A tryptophan on a helix of the target, flanked by glutamates and an arginine, marks the site studied here. The target is an HTH LuxR-type domain-containing protein from an unclassified Chloroflexota bacterium, and the binder is a 121-residue nanobody.

Target sequence: MSIWHTFQKFFRPETTPVSQRSFALEGDLLVSLEQLARYRGSTPRKVAADLLERELQLVEVERETWEKWQSLTEREQQVAALICLQYRTHQIATRLQIAPETVRSHVHNILHKMDLPNRIALRQLLTGWDFSSWA

Starting nanobody: QVQLVESGGGLVQAGGSLRLSCAASGFPVSTAYLAWYRQAPGKEREWVAAIDPYEGSTRYADSVKGRFTISRDNAKNTVYLQMNSLKPEDTAVYYCNVTRREEDGIIKDYWGQGTQVTVSA

The predicted pose of the binder on its target:
């Protein structure tokens, strides 16, 4: 079962007139939440809700990132990985044995397909992706 | 060791059907972003269909929507591409792909050997 589907159920009413559903937290997790809530001047319930909302947003962003990645051609994926490894256009061209003009065309298509303004944004989007094996 | 092995390609008449299989080893298919790509002669390898981990939500390229269905069998650790209403434009080598974050955090890209699909007019 996908963690995303589970979290979507949490935020959607199933059978009640109120637009919410709840579940209980126990043990060490509850203690940790109480400690964090005290540190933030908040309640365990609000802290838990904020953390879950943040994680759900991150899951959705990651899913969208994978979708955009998969829309790239194989060559575009290779170029994007090397950009994330901070290769410059000429280094990419040499590494992939293609013309620098072809690299620039791939970069344009990558940024368009991923809806990104520039290479810096691409590196930021893929910050958690370790492409060291693509060098 | 991660391996992907495609099978089920062949020659088929336009309007016909084929089912491709991708047998995976070294990881559970239920935990991975698996996809089918295809490469027609003289073209880049392009995305066709994808299946998400766990829930198994599916996505398709516009050119195949309504005709192709991606699915998986977690017990057999296999991903399928059911191709219906085939057109000559679907002629290509079809590849199974997984891109995964390995236990050491490294993003690694795996491809099968490919299976040829030829659709005659």

All structures and binding outcomes here are computed predictions, not experimental findings. Numbering runs sequentially along each chain and follows no antibody scheme.

At the start, binder Tyr33 and Thr99 rest against that tryptophan, target Trp66, while binder Asp52 and Arg101 form salt bridges with target Arg63 and Glu62. The nanobody's framework meets target Gln70, Glu74, Arg75 and Gln77, and CDR3 runs along the target's tail, from Trp129 to Trp134. Each step edits the parent sequence, meaning the best design so far. Edited residues always belong to the binder.

## Step 1: Ala50 and Pro53

For Ala50 to Tyr with Pro53 to Tyr, both in CDR2, the predicted binding verdict is unfavorable. Ala50 only grazes target Gln70, whereas Tyr50 lies against Glu67 and Gln70, and binder Arg59 loses its hydrogen bond to Gln70. Neither residue at position 53 makes lasting contact. The ring at 50 may crowd Arg59, although the edits cannot be separated. Both are discarded.

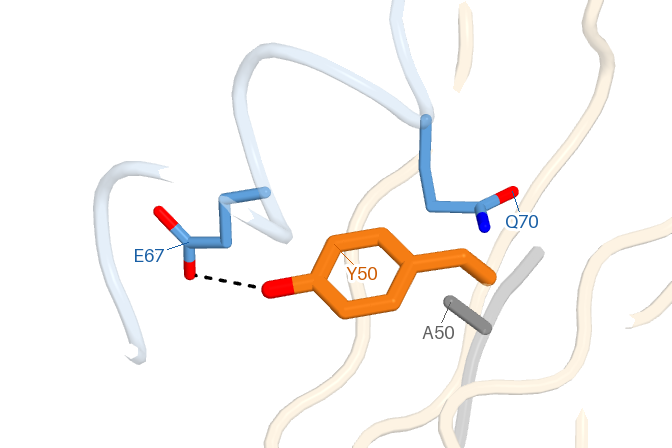
Ala50 to Tyr beside target Glu67 and Gln70, with the old side chain gray, the new one orange and target residues blue. Dashes in these pictures mark polar contacts in a single prediction; the description keeps to bonds found in a majority of the models.

## Step 2: Asp109

Asp109 to Asn, in CDR3, leaves the modelled hold on the target tighter than that of the parent sequence. Asn109 keeps the packing against target Trp134 and adds a hydrogen bond to Gln77. The new bond may help, as may removing a negative charge from beside an aromatic ring. The edit is carried forward.

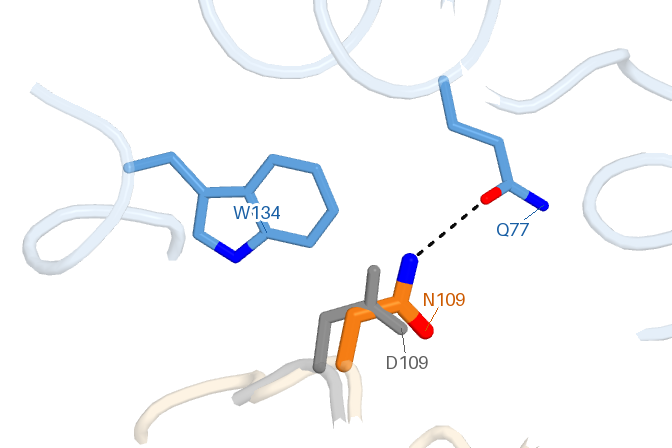
Asp109 to Asn with target Gln77 and Trp134.

## Step 3: Ile106

According to the prediction, the Ile106 to Tyr variant binds about as well as the parent sequence. In CDR3, Ile106 brushes target Asp130, Ser132 and Ser133, while the larger tyrosine settles against Asp130 and Ser132. Extra contact with these small polar residues apparently offers little, and Ile106 stays.

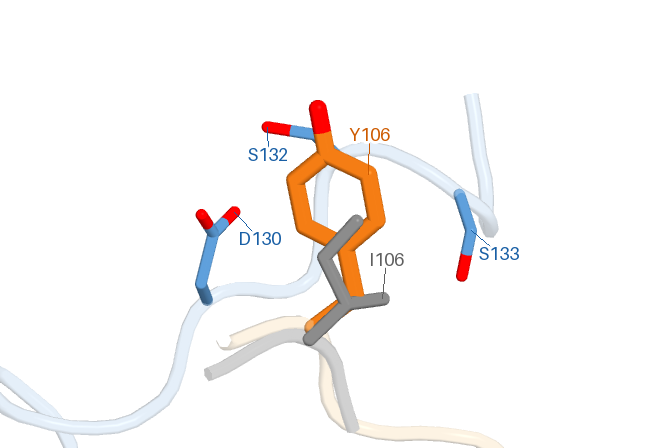
Ile106 to Tyr with target Asp130, Ser132 and Ser133.

## Step 4: Asp104 and Asn109

With Asp104 to Ser and Asn109 to Met, both in CDR3, predicted binding improves on the parent sequence. Position 104 has no stable contact before or after. Met109 gives up the hydrogen bond to target Gln77 but nestles among Trp69, Trp129, Phe131 and Trp134, an aromatic cluster suited to a flexible, nonpolar side chain.

The binder also shifts: its Tyr33 gains a hydrogen bond and packing with target Glu62, while its Tyr37 loses hydrogen bonds to Gln77 and the Gln70 backbone. Methionine offers the more visible explanation, but neither edit is tested alone. Both are kept.

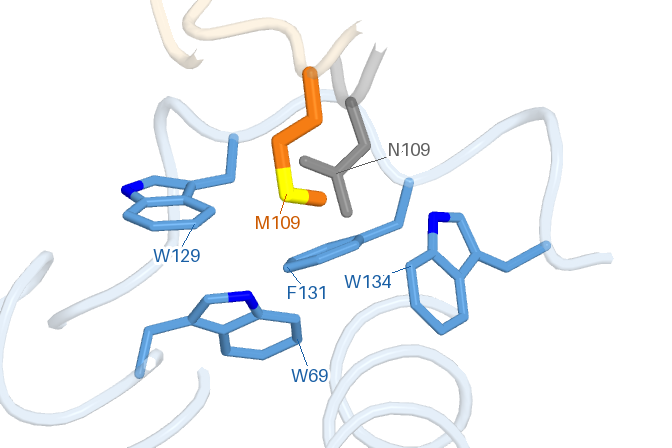
Asn109 to Met with target Trp69, Trp129, Phe131 and Trp134, the old binder laid onto the new pose.

## Step 5: Tyr33

The computed affinity conferred by Tyr33 to Asn, in CDR1, roughly equals that of the parent sequence. Tyrosine hydrogen-bonds to target Glu62 and lies against Glu62, Arg63 and Trp66, whereas asparagine retains only Trp66. Binder Lys108 gains contact with target Asp130, but it is unclear why the losses cost so little. Tyr33 remains.

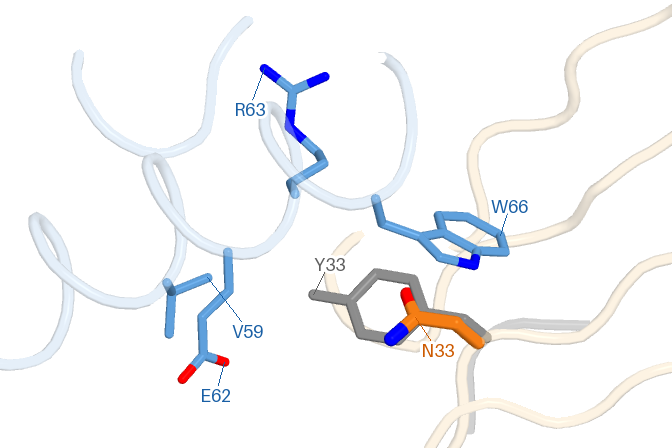
Tyr33 to Asn with target Val59, Glu62, Arg63 and Trp66.

## Step 6: Ala35 and Tyr54

For Ala35 to Arg in CDR1 with Tyr54 to Met in CDR2, the predicted verdict is strongly unfavorable. In the parent sequence, Ala35 lightly touches target Gln70, and Tyr54 rests on Val59 and hydrogen-bonds to Glu62. The variant cannot be placed reliably, so its contacts are unknown. Arginine may not fit where alanine sits, and methionine lacks tyrosine's hydroxyl; either could matter. Both edits are dropped.

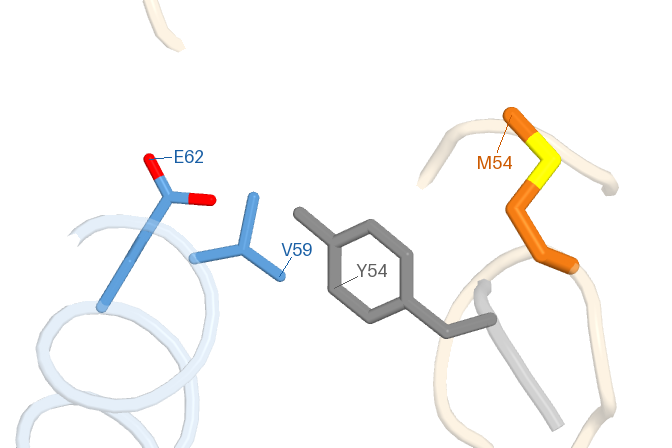
Tyr54 to Met with target Val59 and Glu62, the variant laid onto the earlier design's pose.

## Step 7: Glu55 and Arg101

Glu55 to Tyr in CDR2 and Arg101 to Lys in CDR3 together tighten the predicted hold relative to the parent sequence. Glu55 has no persistent partner, but Tyr55 hydrogen-bonds to target Glu60 and lies against Arg63. Lys101 preserves the salt bridge to target Glu62, and binder Arg59 gains one to Glu67. Replacing an acid near target glutamates with a ring that can donate a hydrogen bond plausibly helps, though the gain belongs to the pair. Both edits enter the parent sequence.

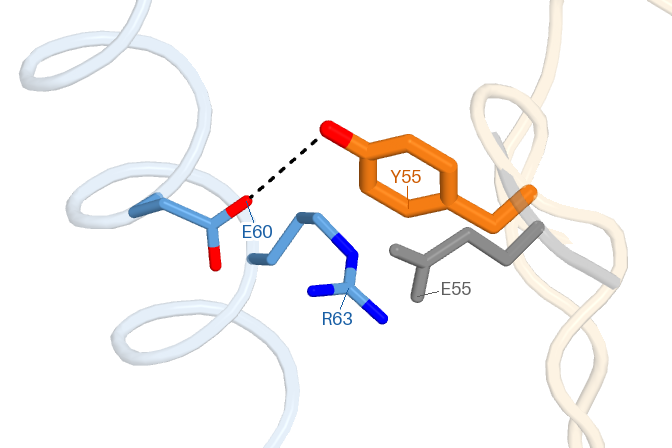
Glu55 to Tyr with target Glu60 and Arg63.

## Step 8: Tyr33

The Tyr33 to Leu variant is predicted to bind worse than the parent sequence. Leucine keeps contact with target Trp66 but loses Glu62 and Arg63, and binder Ala50 also comes away from Trp66. Asparagine gave up the same tyrosine contacts without penalty in an earlier parent, so leucine's branched, wholly nonpolar shape may be the added problem. The edit is rejected.

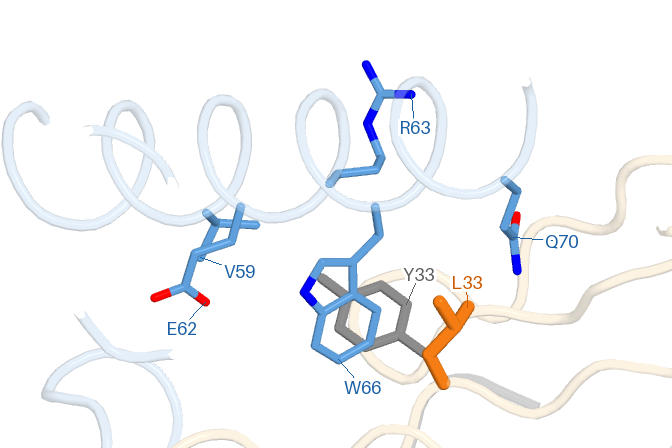
Tyr33 to Leu with target Val59, Glu62, Arg63, Trp66 and Gln70.

## Step 9: Asp52 and Arg59

With Asp52 to Ser and Arg59 to Pro, both in CDR2, predicted binding falls far below that of the parent sequence. Asp52 pairs with target Arg63, while Arg59 pairs with Glu67 and hydrogen-bonds to Gln70. Neither replacement keeps a lasting contact, and binder Tyr54 loses Glu62 and Arg63. Lost charge pairing is a likely cause, and proline may also distort the backbone. Neither edit is kept.

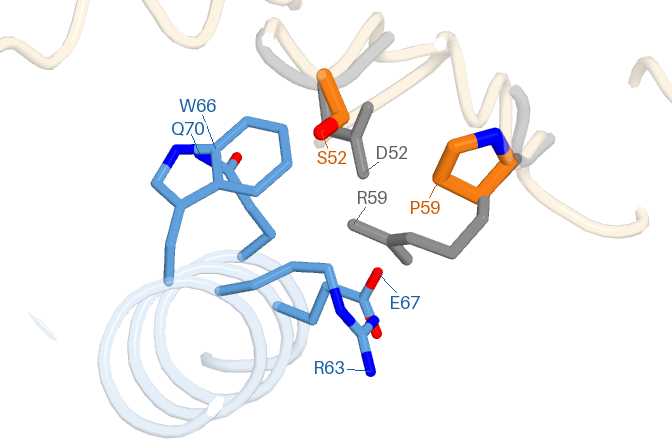
Arg59 to Pro and Asp52 to Ser with target Arg63, Trp66, Glu67 and Gln70.

## Step 10: Asp52 and Tyr54

The affinity expected from Asp52 to Glu with Tyr54 to Leu trails that of the parent sequence. Glu52 touches target Arg63 and Trp66 but, despite its charge, forms no salt bridge, suggesting that length matters. Leu54 keeps target Val59 while losing Arg63 and the hydrogen bond to Glu62. Binder Arg59 also loses its salt bridge to Glu67. The individual costs are unknown, and both edits are discarded.

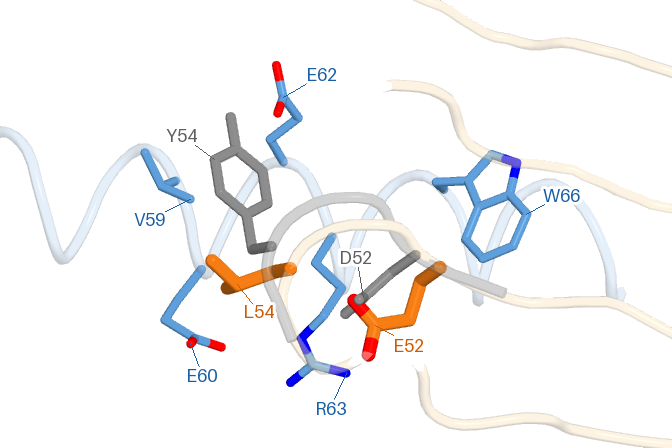
Tyr54 to Leu and Asp52 to Glu with target Val59, Glu60, Glu62, Arg63 and Trp66.

## Step 11: Tyr33 and Ile106

Taking Tyr33 to His and Ile106 to Phe together, the computed binding verdict is strongly unfavorable. His33 touches and hydrogen-bonds to target Trp66 but no longer reaches Glu62 or Arg63. Phe106 meets target Gly128 in place of Asp130, and binder Lys101 loses its salt bridge to Glu62. The combined retreat from Glu62 may contribute, but neither edit is isolated. The parent sequence stands.

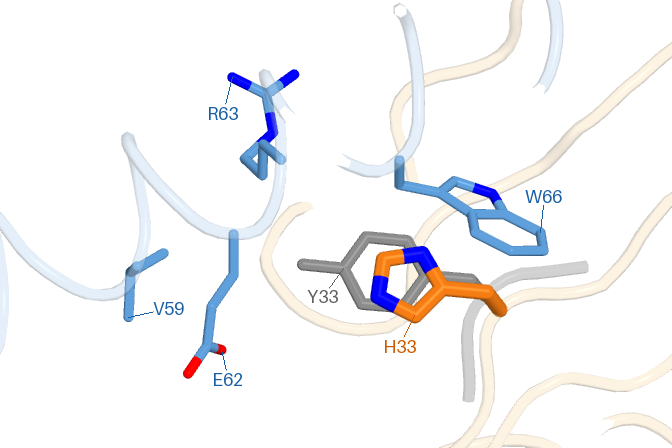
Tyr33 to His with target Val59, Glu62, Arg63 and Trp66.

## Step 12: Tyr33

Tyr33 to Arg leaves the modelled hold far looser than that of the parent sequence. Arg33 stays against target Trp66 but hydrogen-bonds to Gln70 instead of Glu62. Binder Ala50, Tyr54 and Arg59 lose packing against target Trp66, Glu62 and Glu67, respectively. The long, charged side chain seems to unsettle its neighbors without finding an acidic partner, and it is not adopted.

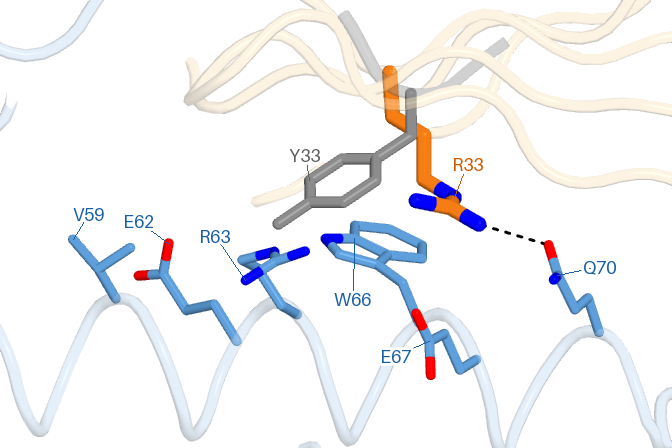
Tyr33 to Arg with target Val59, Glu62, Arg63, Trp66, Glu67 and Gln70.

## Step 13: Arg59 and Lys108

According to the prediction, the variant with Arg59 to Leu and Lys108 to Asp binds much worse than the parent sequence. Leu59 only skims target Glu67, losing the salt bridge and the hydrogen bond to Gln70. In CDR3, Asp108 hydrogen-bonds to target Ser133, whereas lysine lay against Asp130. The binder shifts, and its Tyr33 loses packing with Glu62 and Arg63. Each edit removes a positive charge beside a target acid, so either could contribute. Both are dropped.

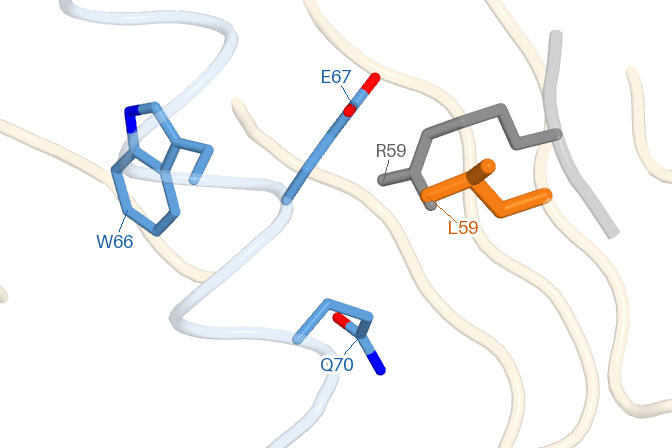
Arg59 to Leu with target Trp66, Glu67 and Gln70.

## Step 14: Leu34

With Leu34 to Phe, in CDR1, predicted binding is essentially unchanged from the parent sequence. Both residues have only marginal contact with target Trp66, consistent with a side chain facing the nanobody's core. Binder Met109 gains packing with target Phe131, while Lys101 loses its salt bridge to Glu62. Leu34 is retained.

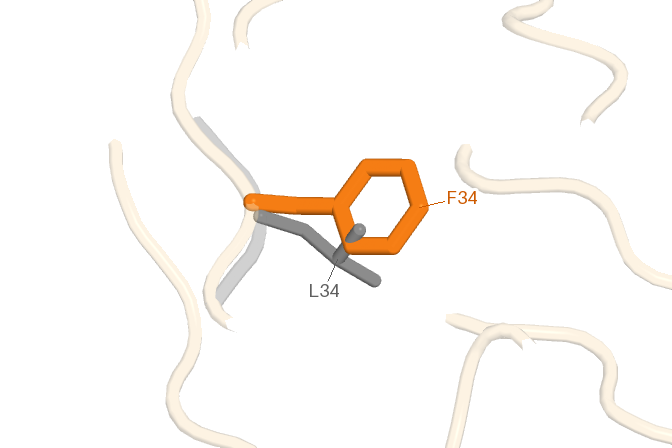
Leu34 to Phe, with no target residue close enough to be drawn.

## Step 15: Tyr33 and Ile106

The predicted affinity conferred by Tyr33 to Arg with Ile106 to Tyr falls far short of the parent sequence's. Arg33 again trades target Glu62 and Arg63 for Gln70, and binder Arg59 loses its hydrogen bond to Gln70. Tyr106 meets target Gly128 instead of Asp130. Arg33 alone causes a large drop in step 12, so it probably dominates here. Neither edit is kept.

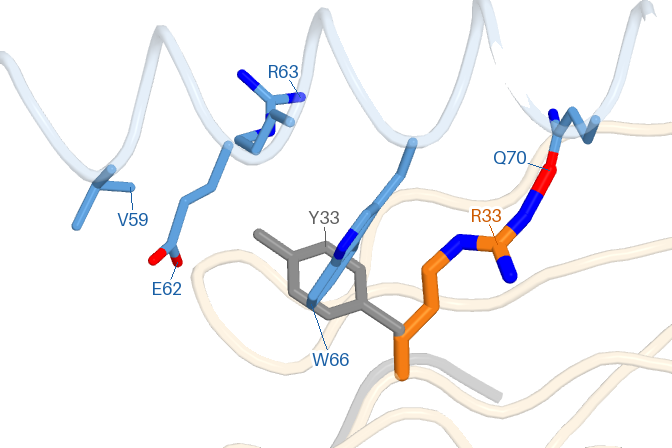
Tyr33 to Arg with target Val59, Glu62, Arg63, Trp66 and Gln70.

## Step 16: Ser57

For Ser57 to Thr, in CDR2, the predicted binding verdict is neutral. Serine makes slight contact with target Arg63, and threonine hydrogen-bonds to it. Since binder Asp52 already pairs with that arginine, a further polar partner may add little. Ser57 stays.

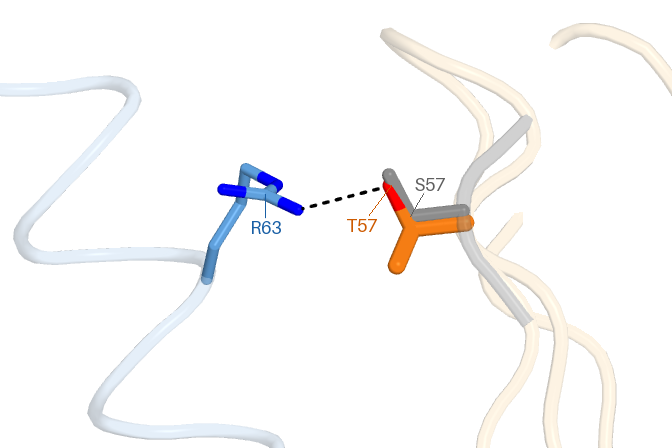
Ser57 to Thr with target Arg63.

## Step 17: Ile51 and Tyr55

Ile51 to Val with Tyr55 to Asp, both in CDR2, loosens the computed hold relative to the parent sequence. Position 51 scarcely reaches target Trp66 with either residue. Asp55 forms a salt bridge with target Arg63 but gives up tyrosine's packing there and its hydrogen bond to Glu60, and binder Tyr54 also loses Arg63. This fits a preference for tyrosine over an acid at 55, although valine's share is unknown. Both edits are rejected.

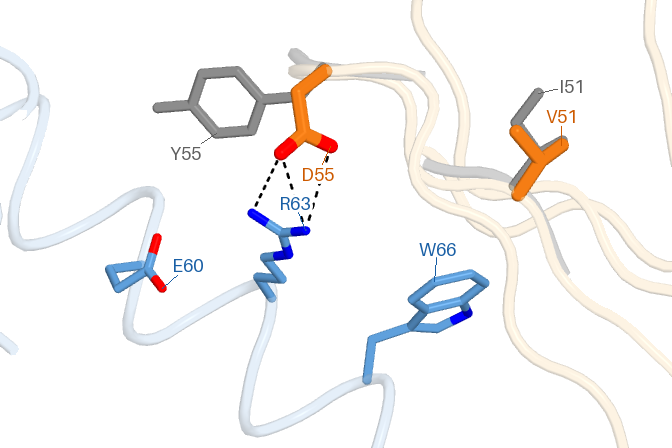
Tyr55 to Asp and Ile51 to Val with target Glu60, Arg63 and Trp66.

## What the target wants

The best design comes from step 7 and combines Glu55 to Tyr, Arg101 to Lys, Asp104 to Ser and Asp109 to Met. It is predicted to bind far better than the starting nanobody, with a confidently modelled interface.

Final nanobody: QVQLVESGGGLVQAGGSLRLSCAASGFPVSTAYLAWYRQAPGKEREWVAAIDPYYGSTRYADSVKGRFTISRDNAKNTVYLQMNSLKPEDTAVYYCNVTRKEESGIIKMYWGQGTQVTVSA

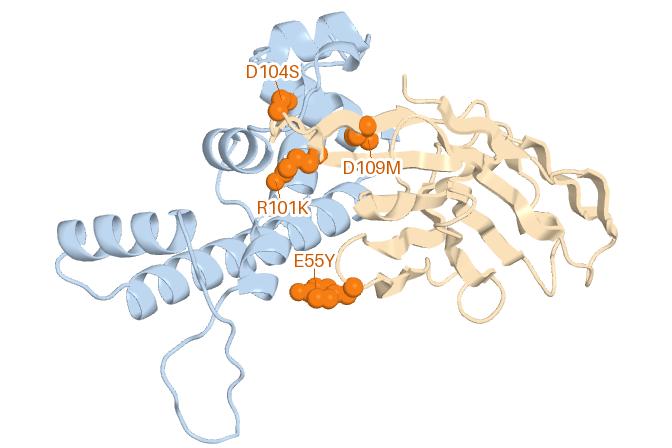
The whole final complex, with the target pale blue, the binder pale orange and side chains that differ from the start as orange spheres.

Along the target's helix, the predictions favor binder tyrosines at 33, 54 and 55, which combine packing around Arg63 with hydrogen bonds to Glu62 or Glu60. Asparagine is also tolerated at 33. Binder Tyr33, Ala50 and Thr99 cover target Trp66. The favored designs match charges with a short acid at 52 for target Arg63, arginine at 59 for Glu67 and Gln70, and a positive residue at 101 for Glu62. Near the target's tail, they place nonpolar Met109 among the tryptophans and Lys108 beside Asp130, while the backbone of binder Ile107 hydrogen-bonds to the target's backbone. Much of this evidence comes from paired edits.

The predictions argue against arginine or leucine at 33 and aspartate at 109. Less directly, they disfavor an acid at 55, bulky residues at 35 or 50, and replacing Asp52, Tyr54 or Arg59. Added contacts alone, as with Tyr106 or Thr57, bring no predicted gain.